# Editing a nanobody against an Amycolatopsis YbaB/EbfC protein

The target is a YbaB/EbfC DNA-binding family protein from Amycolatopsis: MAAEPDLRTSVPRRSTVQVSHSSHDGAISVVVSLDGQVRDLQLADTVSSRPAAQLAKDILECIHSAQALFDPGPATR

The starting nanobody, numbered sequentially rather than by an antibody scheme: EVQLVESGGGLVQPGGSLTLSCAASGFTVSSYPMAWYRQAPGKKRELVAGIFTTGATAYMDSVKGRFTISRDNAKNSVYLQMNSLRAEDTAVYYCATVKRDSVRALLNQDAALWGQGTLVTVSS

Backbone model:
């Protein structure tokens, strides 16, 4: 074993953190990993009452909201 | 005055469960990202879980599926439910406010306010 850099930093861990985000009504839930990829998408049965075009927009909005947490984003304060 | 106070630490057997609490005073917890960090003896402090202002949650892979972060706005508190505890979960756990609503801020430990910490020991 080589000299002591922090072992956690000597091998980058792209999937070390995951974000879970749900729509307001909880009917759409997504999981996004550090690389920005969507790892999971869950839909409650209640989404079946939506028009397909509306459901597609709602899913994309949920995904984009989760992905935005990995961007630097605007400073708050 | 503005502060965070952790509680709920203790000694627990492997496989056990424990709930940590973080009570905030002087500000509203839902207005800021909140996170739990931990520091084991001889190791650097690391992210455990975070909750963003939107309610989205983040977990390190080592705890995902076992730990759950939550926020109770009525009690102005954040919680960490820890299940299926392992010896490697032994650490001092800290609650913190995070300066930006982003995963980068969580990972960089970009915190404006830290609690004093609560010790969790997982030992058979």

All structures and binding outcomes here are computed predictions, not measurements.

## Ser102→Phe

Does Ser102→Phe damage the interface?

Prediction: No, binding likely holds. In the binder's CDR3 loop, serine grazes target Leu69 and Asp71, while phenylalanine rests against Leu69 and Pro72. The added packing brings no clear benefit, and only designs that improve are carried forward.

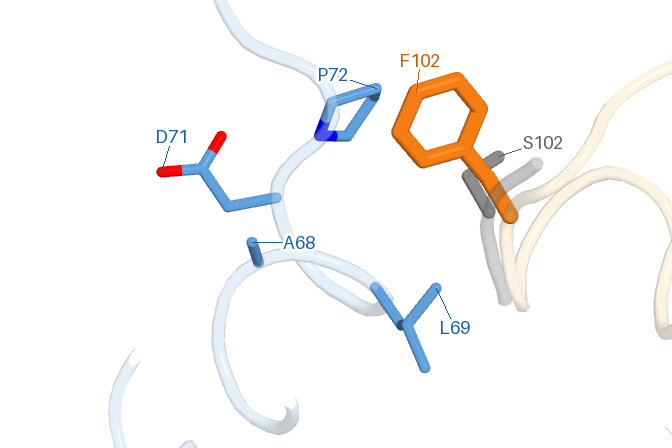
Ser102→Phe beside target Leu69, Asp71 and Pro72, with the old side chain gray, the new one orange and target residues blue. In every panel, a dashed line is a polar contact in that particular model; the discussion ignores those that don't recur across predictions.

## Asp101→Tyr, Ser102→Asn, Val103→Leu

Would Asp101→Tyr, Ser102→Asn and Val103→Leu be worth keeping?

Prediction: No, binding declines sharply. Of these CDR3 residues, only Val103 makes substantial contact, packing against target Leu69 and Phe70 and bonding backbone to backbone with Leu69. Disturbing it may be the cause, but the edited binder cannot be placed reliably.

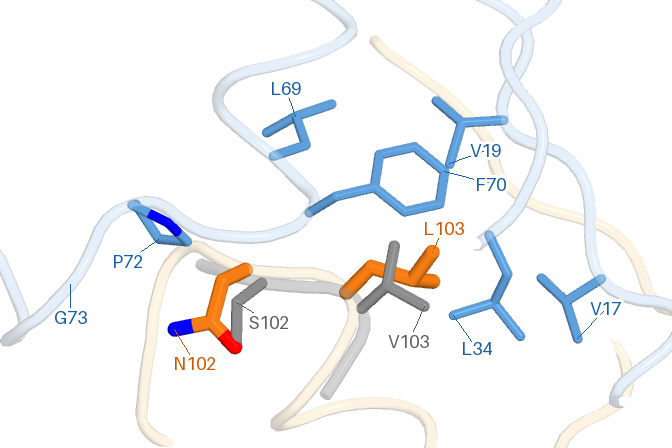
Val103→Leu and Ser102→Asn near target Leu69, Phe70 and Pro72.

## Val103→Ile

Is Val103→Ile an improvement or a regression over the best design so far?

Prediction: A regression. Isoleucine keeps the backbone hydrogen bond and the contact with target Phe70, but its packing shifts from Leu69 to Val17. This hydrophobic patch seems sensitive to even one extra carbon.

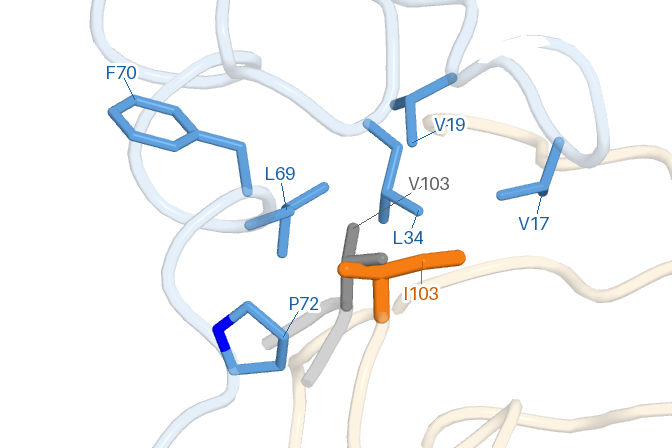
Val103→Ile among target Val17, Leu69 and Phe70.

## Arg100→Leu

Does Arg100→Leu affect binding?

Prediction: It doesn't appear to. This CDR3 arginine only brushes target Gly73 through Thr76, and leucine makes no lasting contact, suggesting that those touches contribute little.

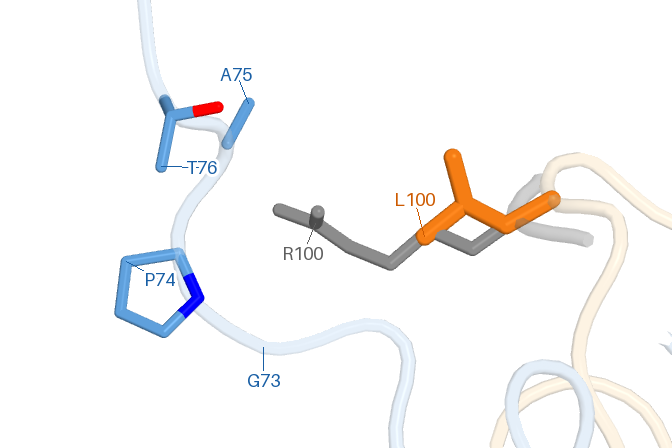
Arg100→Leu near target Gly73 through Thr76.

## Phe52→Arg, Thr57→His, Asp101→Phe

Is binding enhanced by Phe52→Arg, Thr57→His and Asp101→Phe?

Prediction: No, greatly diminished, with no dependable model of the complex. In the binder's CDR2, Phe52 normally lies against target Leu69, and Thr57 pairs with the backbone of target Ser20. A charge beside leucine may be costly, though no edit is isolated.

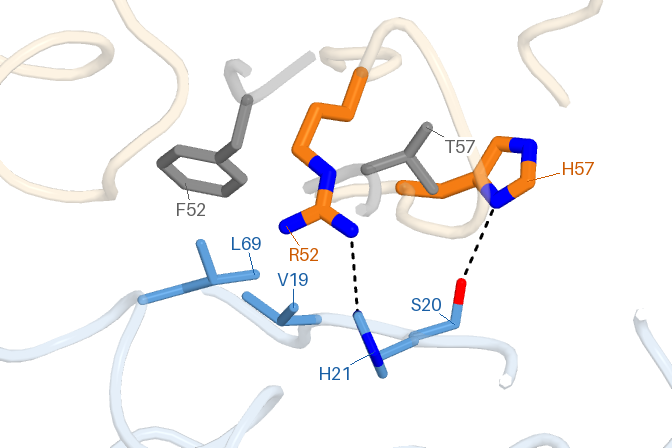
Thr57→His and Phe52→Arg near target Ser20 and Leu69.

## Ala56→Trp

Does Ala56→Trp harm the interface?

Prediction: Yes, binding likely suffers badly. The CDR2 alanine sits against target His21, and with tryptophan the binder's position becomes uncertain. The broad, rigid ring probably cannot fit there.

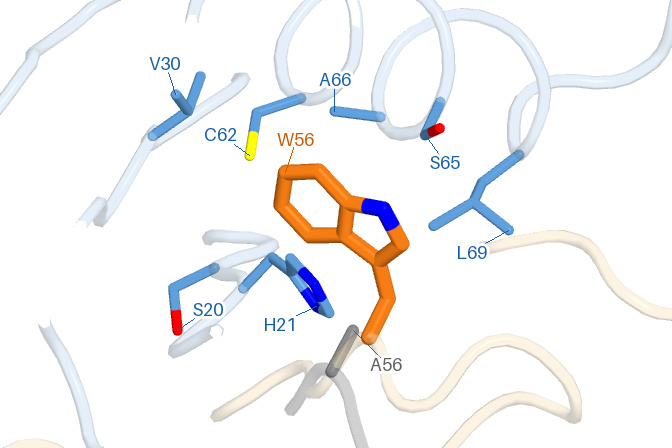
Ala56→Trp among target His21, Ser65 and Leu69.

## Phe52→Leu, Thr57→Asn, Arg100→Leu

Are Phe52→Leu, Thr57→Asn and Arg100→Leu worth adopting?

Prediction: No, binding declines. Binder Leu52 still meets target Leu69, and Asn57 keeps the bond to target Ser20. Binder Val103 and Leu107 even gain packing, so the contacts do not explain the loss. Since Arg100→Leu alone is neutral, suspicion falls on the CDR2 edits.

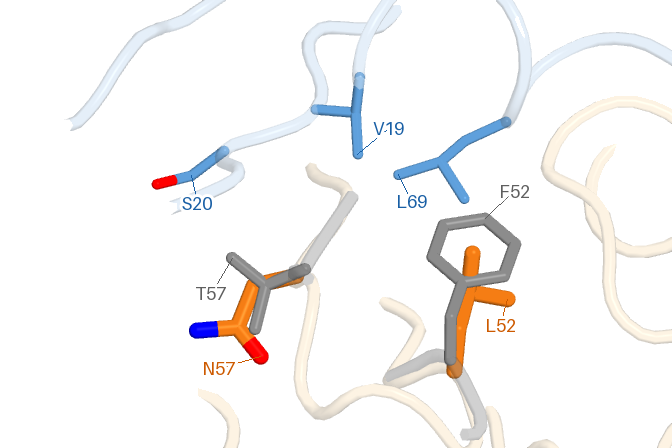
Thr57→Asn and Phe52→Leu near target Val19, Ser20 and Leu69.

## Tyr59→Ala

For binding, is Tyr59→Ala a step forward or back?

Prediction: A step forward, making this the best design so far. Either residue at this CDR2 position forms a backbone hydrogen bond with Gln18, in a target strand. The unchanged contact does not explain the gain; perhaps removing the ring lets the backbones settle together more easily.

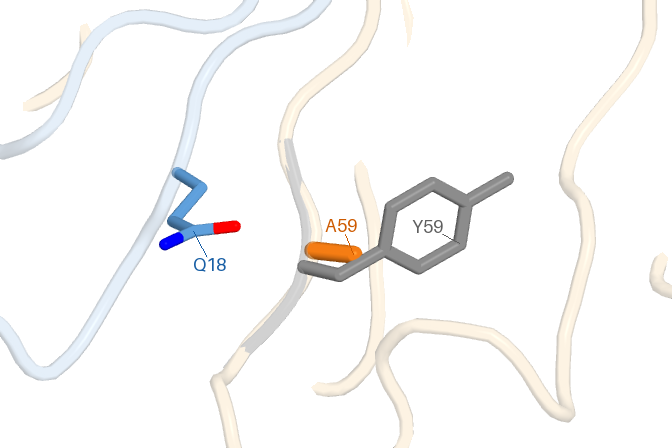
Tyr59→Ala beside target Gln18.

## Ala59→Tyr, Arg100→Ala, Val103→Ile

Do Ala59→Tyr, Arg100→Ala and Val103→Ile affect binding?

Prediction: They seem to: binding weakens greatly. The backbone bonds persist, Ala100 loses only faint contacts, and Ile103 additionally reaches target Val19. The likely cost is undoing the helpful alanine at 59 while adding an isoleucine that is unfavorable alone.

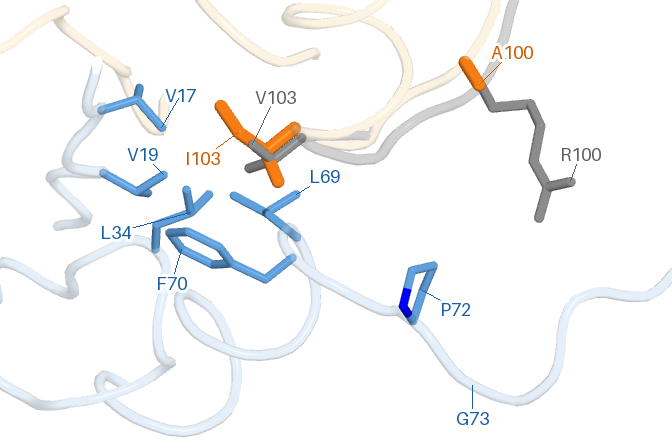
Val103→Ile and Arg100→Ala near target Val19, Phe70 and Gly73.

## Gly55→Asn

Does Gly55→Asn enhance binding?

Prediction: No, it is essentially unaltered. Neither residue at this CDR2 position holds a contact with the target in this design, and glycine stays.

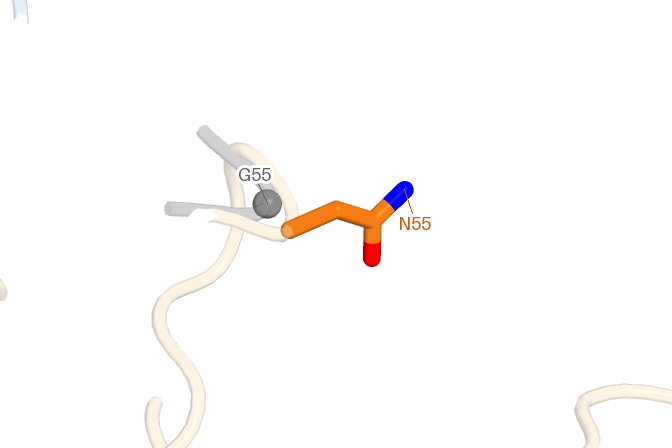
Gly55→Asn, with no target residue close enough to draw.

## Phe52→Gln, Thr57→Ser, Arg100→Tyr

Do Phe52→Gln, Thr57→Ser and Arg100→Tyr damage the interface?

Prediction: Yes, binding likely suffers severely, and no trustworthy arrangement emerges. Polar glutamine may be a poor substitute for phenylalanine against target Leu69, although the other edits could share the blame.

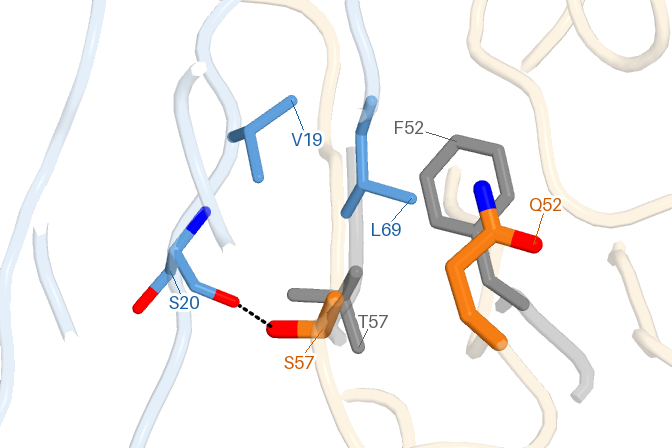
Thr57→Ser and Phe52→Gln near target Val19, Ser20 and Leu69.

## Thr57→His, Ala59→His, Asp101→Phe

Would Thr57→His, Ala59→His and Asp101→Phe be worth keeping?

Prediction: No, binding declines. The histidines preserve the backbone bonds to target Ser20 and Gln18, Phe101 only skims target Leu69, and binder Lys64 gains a hydrogen bond to Gln18. These contacts leave the decline unexplained, though a ring at 59 may again be unwelcome.

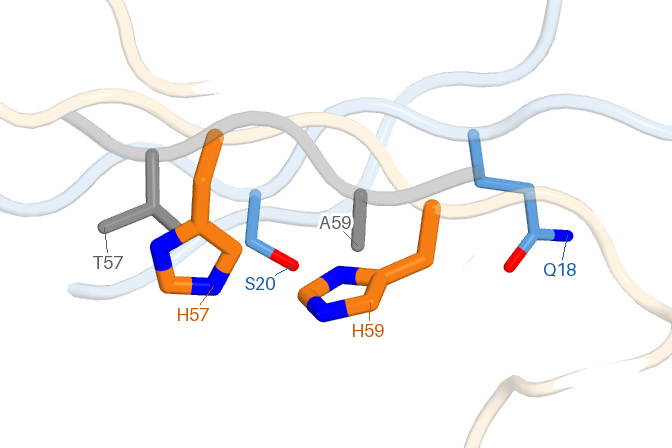
Thr57→His and Ala59→His beside target Gln18 and Ser20.

## Ala56→Lys, Arg100→Lys, Val103→Thr

Are Ala56→Lys, Arg100→Lys and Val103→Thr together an improvement or a regression?

Prediction: A large regression, with the complex too uncertain to read. Threonine would bring a hydroxyl to the target's oily Val17, Leu69 and Phe70, and Lys56 a charge beside target His21. Either could be costly to bury.

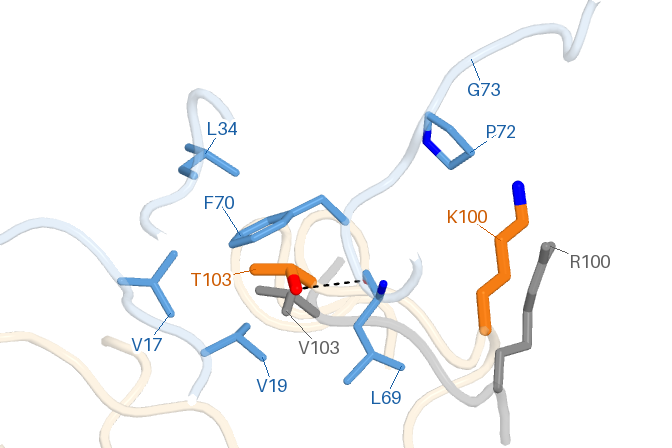
Val103→Thr and Arg100→Lys near target Val17, Leu69, Phe70 and Gly73.

## Thr57→Trp, Arg100→Leu, Val103→Ile

Do Thr57→Trp, Arg100→Leu and Val103→Ile change how the nanobody binds?

Prediction: They seem to: binding weakens. Trp57 adds packing against target Ser20, and Ile103 against Val19. Binder Ala58 and Met60 also gain contacts, while Lys64 loses its packing with target Gln18. More contact need not mean a better fit, and isoleucine is again a suspect.

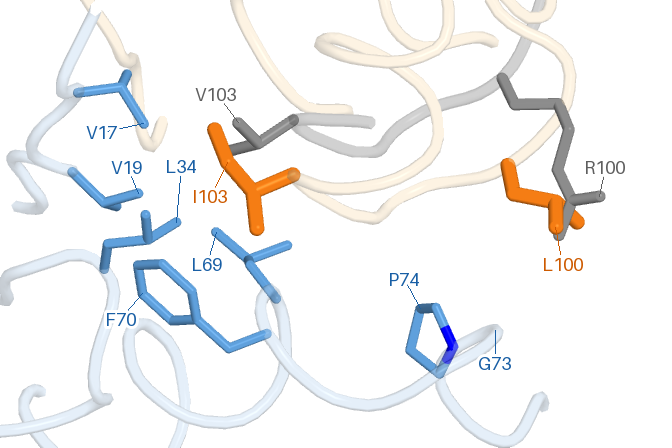
Val103→Ile and Arg100→Leu near target Val19, Phe70 and Pro74.

## Val103→Leu

Is binding enhanced by Val103→Leu alone?

Prediction: No, diminished. Leucine retains target Val17, Phe70 and the backbone bond, but stops packing against Leu69. As isoleucine also falls short, the site appears to prefer valine's compact shape.

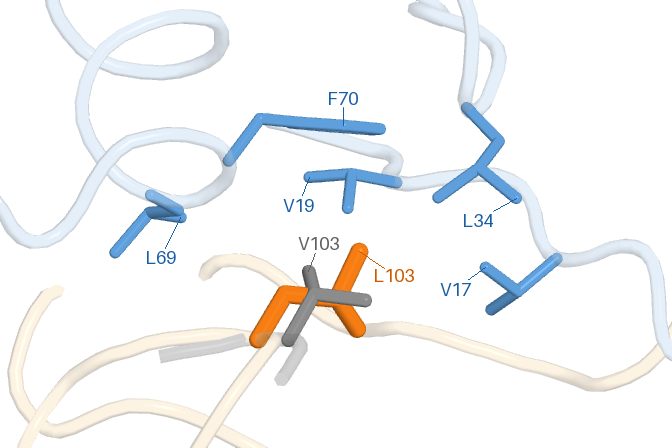
Val103→Leu among target Val17, Leu69 and Phe70.

## Ala56→Val, Ala58→Ser, Ala59→Gln

Do Ala56→Val, Ala58→Ser and Ala59→Gln hurt the interface?

Prediction: Yes, binding likely suffers heavily, and the binder has no reliable placement. These CDR2 alanines line the target strand from Val17 to His21. Branching at 56 or larger polar groups at 58 and 59 might disrupt the pairing, but their effects cannot be separated.

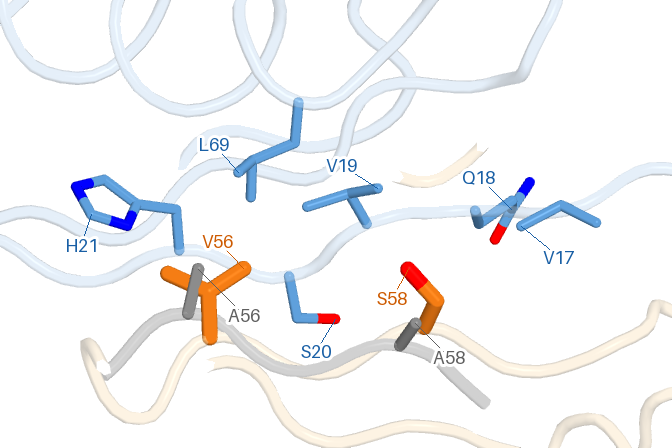
Ala56→Val and Ala58→Ser along target Val17 through His21.

## Gly55→Asn, Ser102→Asn, Arg104→Trp

Are Gly55→Asn, Ser102→Asn and Arg104→Trp worth adopting?

Prediction: Yes, binding improves, and all three join Ala59 in the best design so far. In CDR3, Arg104 leans on target Pro72 and hydrogen-bonds to its backbone. Tryptophan keeps that packing, adds target Leu34 and bonds to the backbone of Phe70 instead.

A hydrophobic ring with a hydrogen-bond donor plausibly suits this surface. Asn55 makes no stable contact and Asn102 only light ones, but no design tests the tryptophan alone.

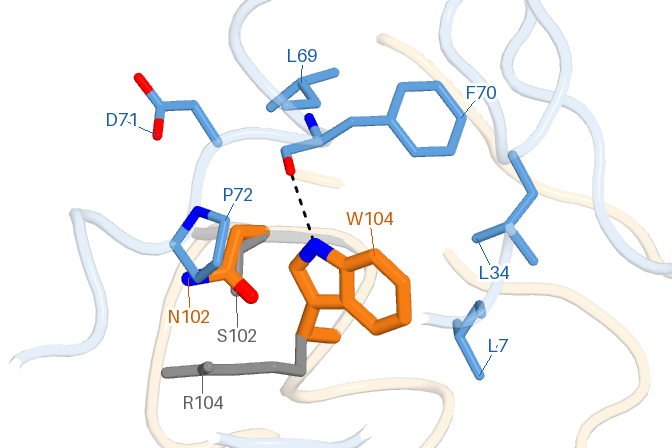
Arg104→Trp and Ser102→Asn near target Leu34, Phe70 and Pro72.

## Thr54→Glu, Ala56→Met, Asp101→Arg

Are Thr54→Glu, Ala56→Met and Asp101→Arg an improvement or a regression?

Prediction: An improvement, and all three are carried forward. Met56 keeps alanine's contact with target His21 and extends to Ser65 and Leu69 on the target helix. Binder Asn55 now makes backbone hydrogen bonds to target His21 and Ser22.

Flexible, unbranched and uncharged, methionine may fit where tryptophan, valine and lysine might not. Position 54 still lacks lasting contact and Arg101 only grazes target Leu69, though either charge change could contribute.

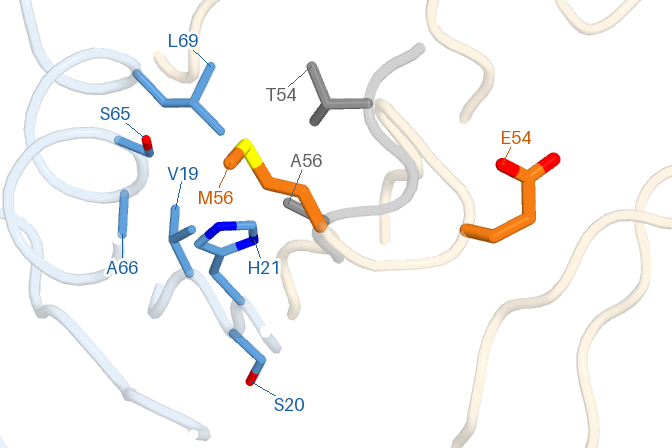
Ala56→Met and Thr54→Glu with target His21, Ser65 and Leu69.

## Asn55→Val, Arg101→Ser, Asn102→Val

Do Asn55→Val, Arg101→Ser and Asn102→Val affect binding?

Prediction: They seem to: binding weakens. Val55 keeps the backbone bonds and adds packing against target Ser22. Ser101 still skims target Leu69, while Val102 loses faint contacts with target Asp71 and Pro72. These small shifts offer no clear explanation.

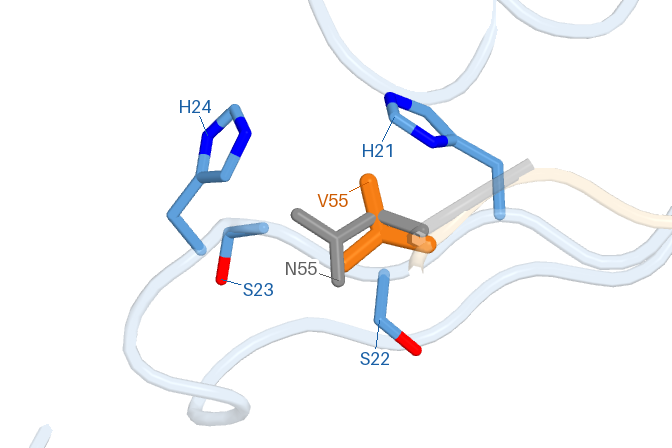
Asn55→Val beside target His21 through His24.

## The resulting nanobody

The best design overall carries Thr54→Glu, Gly55→Asn, Ala56→Met, Tyr59→Ala, Asp101→Arg, Ser102→Asn and Arg104→Trp. It is predicted to bind far better than the start, with a confidently modelled interface.

Its sequence: EVQLVESGGGLVQPGGSLTLSCAASGFTVSSYPMAWYRQAPGKKRELVAGIFTENMTAAMDSVKGRFTISRDNAKNSVYLQMNSLRAEDTAVYYCATVKRRNVWALLNQDAALWGQGTLVTVSS

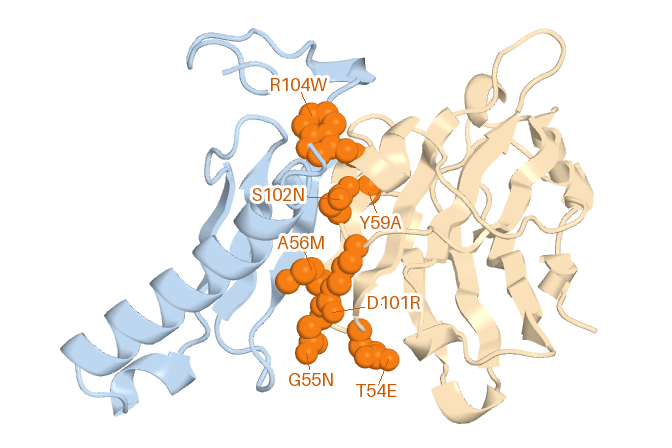
The final complex, with the target pale blue, the binder pale orange and side chains that differ from the start as orange spheres.

## What does this target want from a binder?

The predictions favor backbone pairing along the target strand, with binder positions 55, 57, 59 and 61 bonding to target Ser22, Ser20, Gln18 and Thr16, respectively. Side chains still matter there: small alanine is preferred at 59, and every design replacing Thr57 fares worse, though always alongside other edits. The binder's framework adds support, with Met60 against target Ser15 and Val17, and Lys64 against Gln18 and Val31.

They also favor well-fitted hydrophobic groups around target Leu69 and Phe70: aromatic Phe52, flexible Met56 and compact Val103, with Trp104 reaching target Leu34 and Pro72 and Leu107 meeting target Val17. Single edits support Val103, whereas the case for 52, 56 and 104 rests on combined edits.

The models argue against tryptophan at 56, tyrosine at 59, leucine or isoleucine at 103 and, less certainly, polar residues at 52 or 103. Hydrophobic swaps made alone at 100 and 102 bring no predicted gain.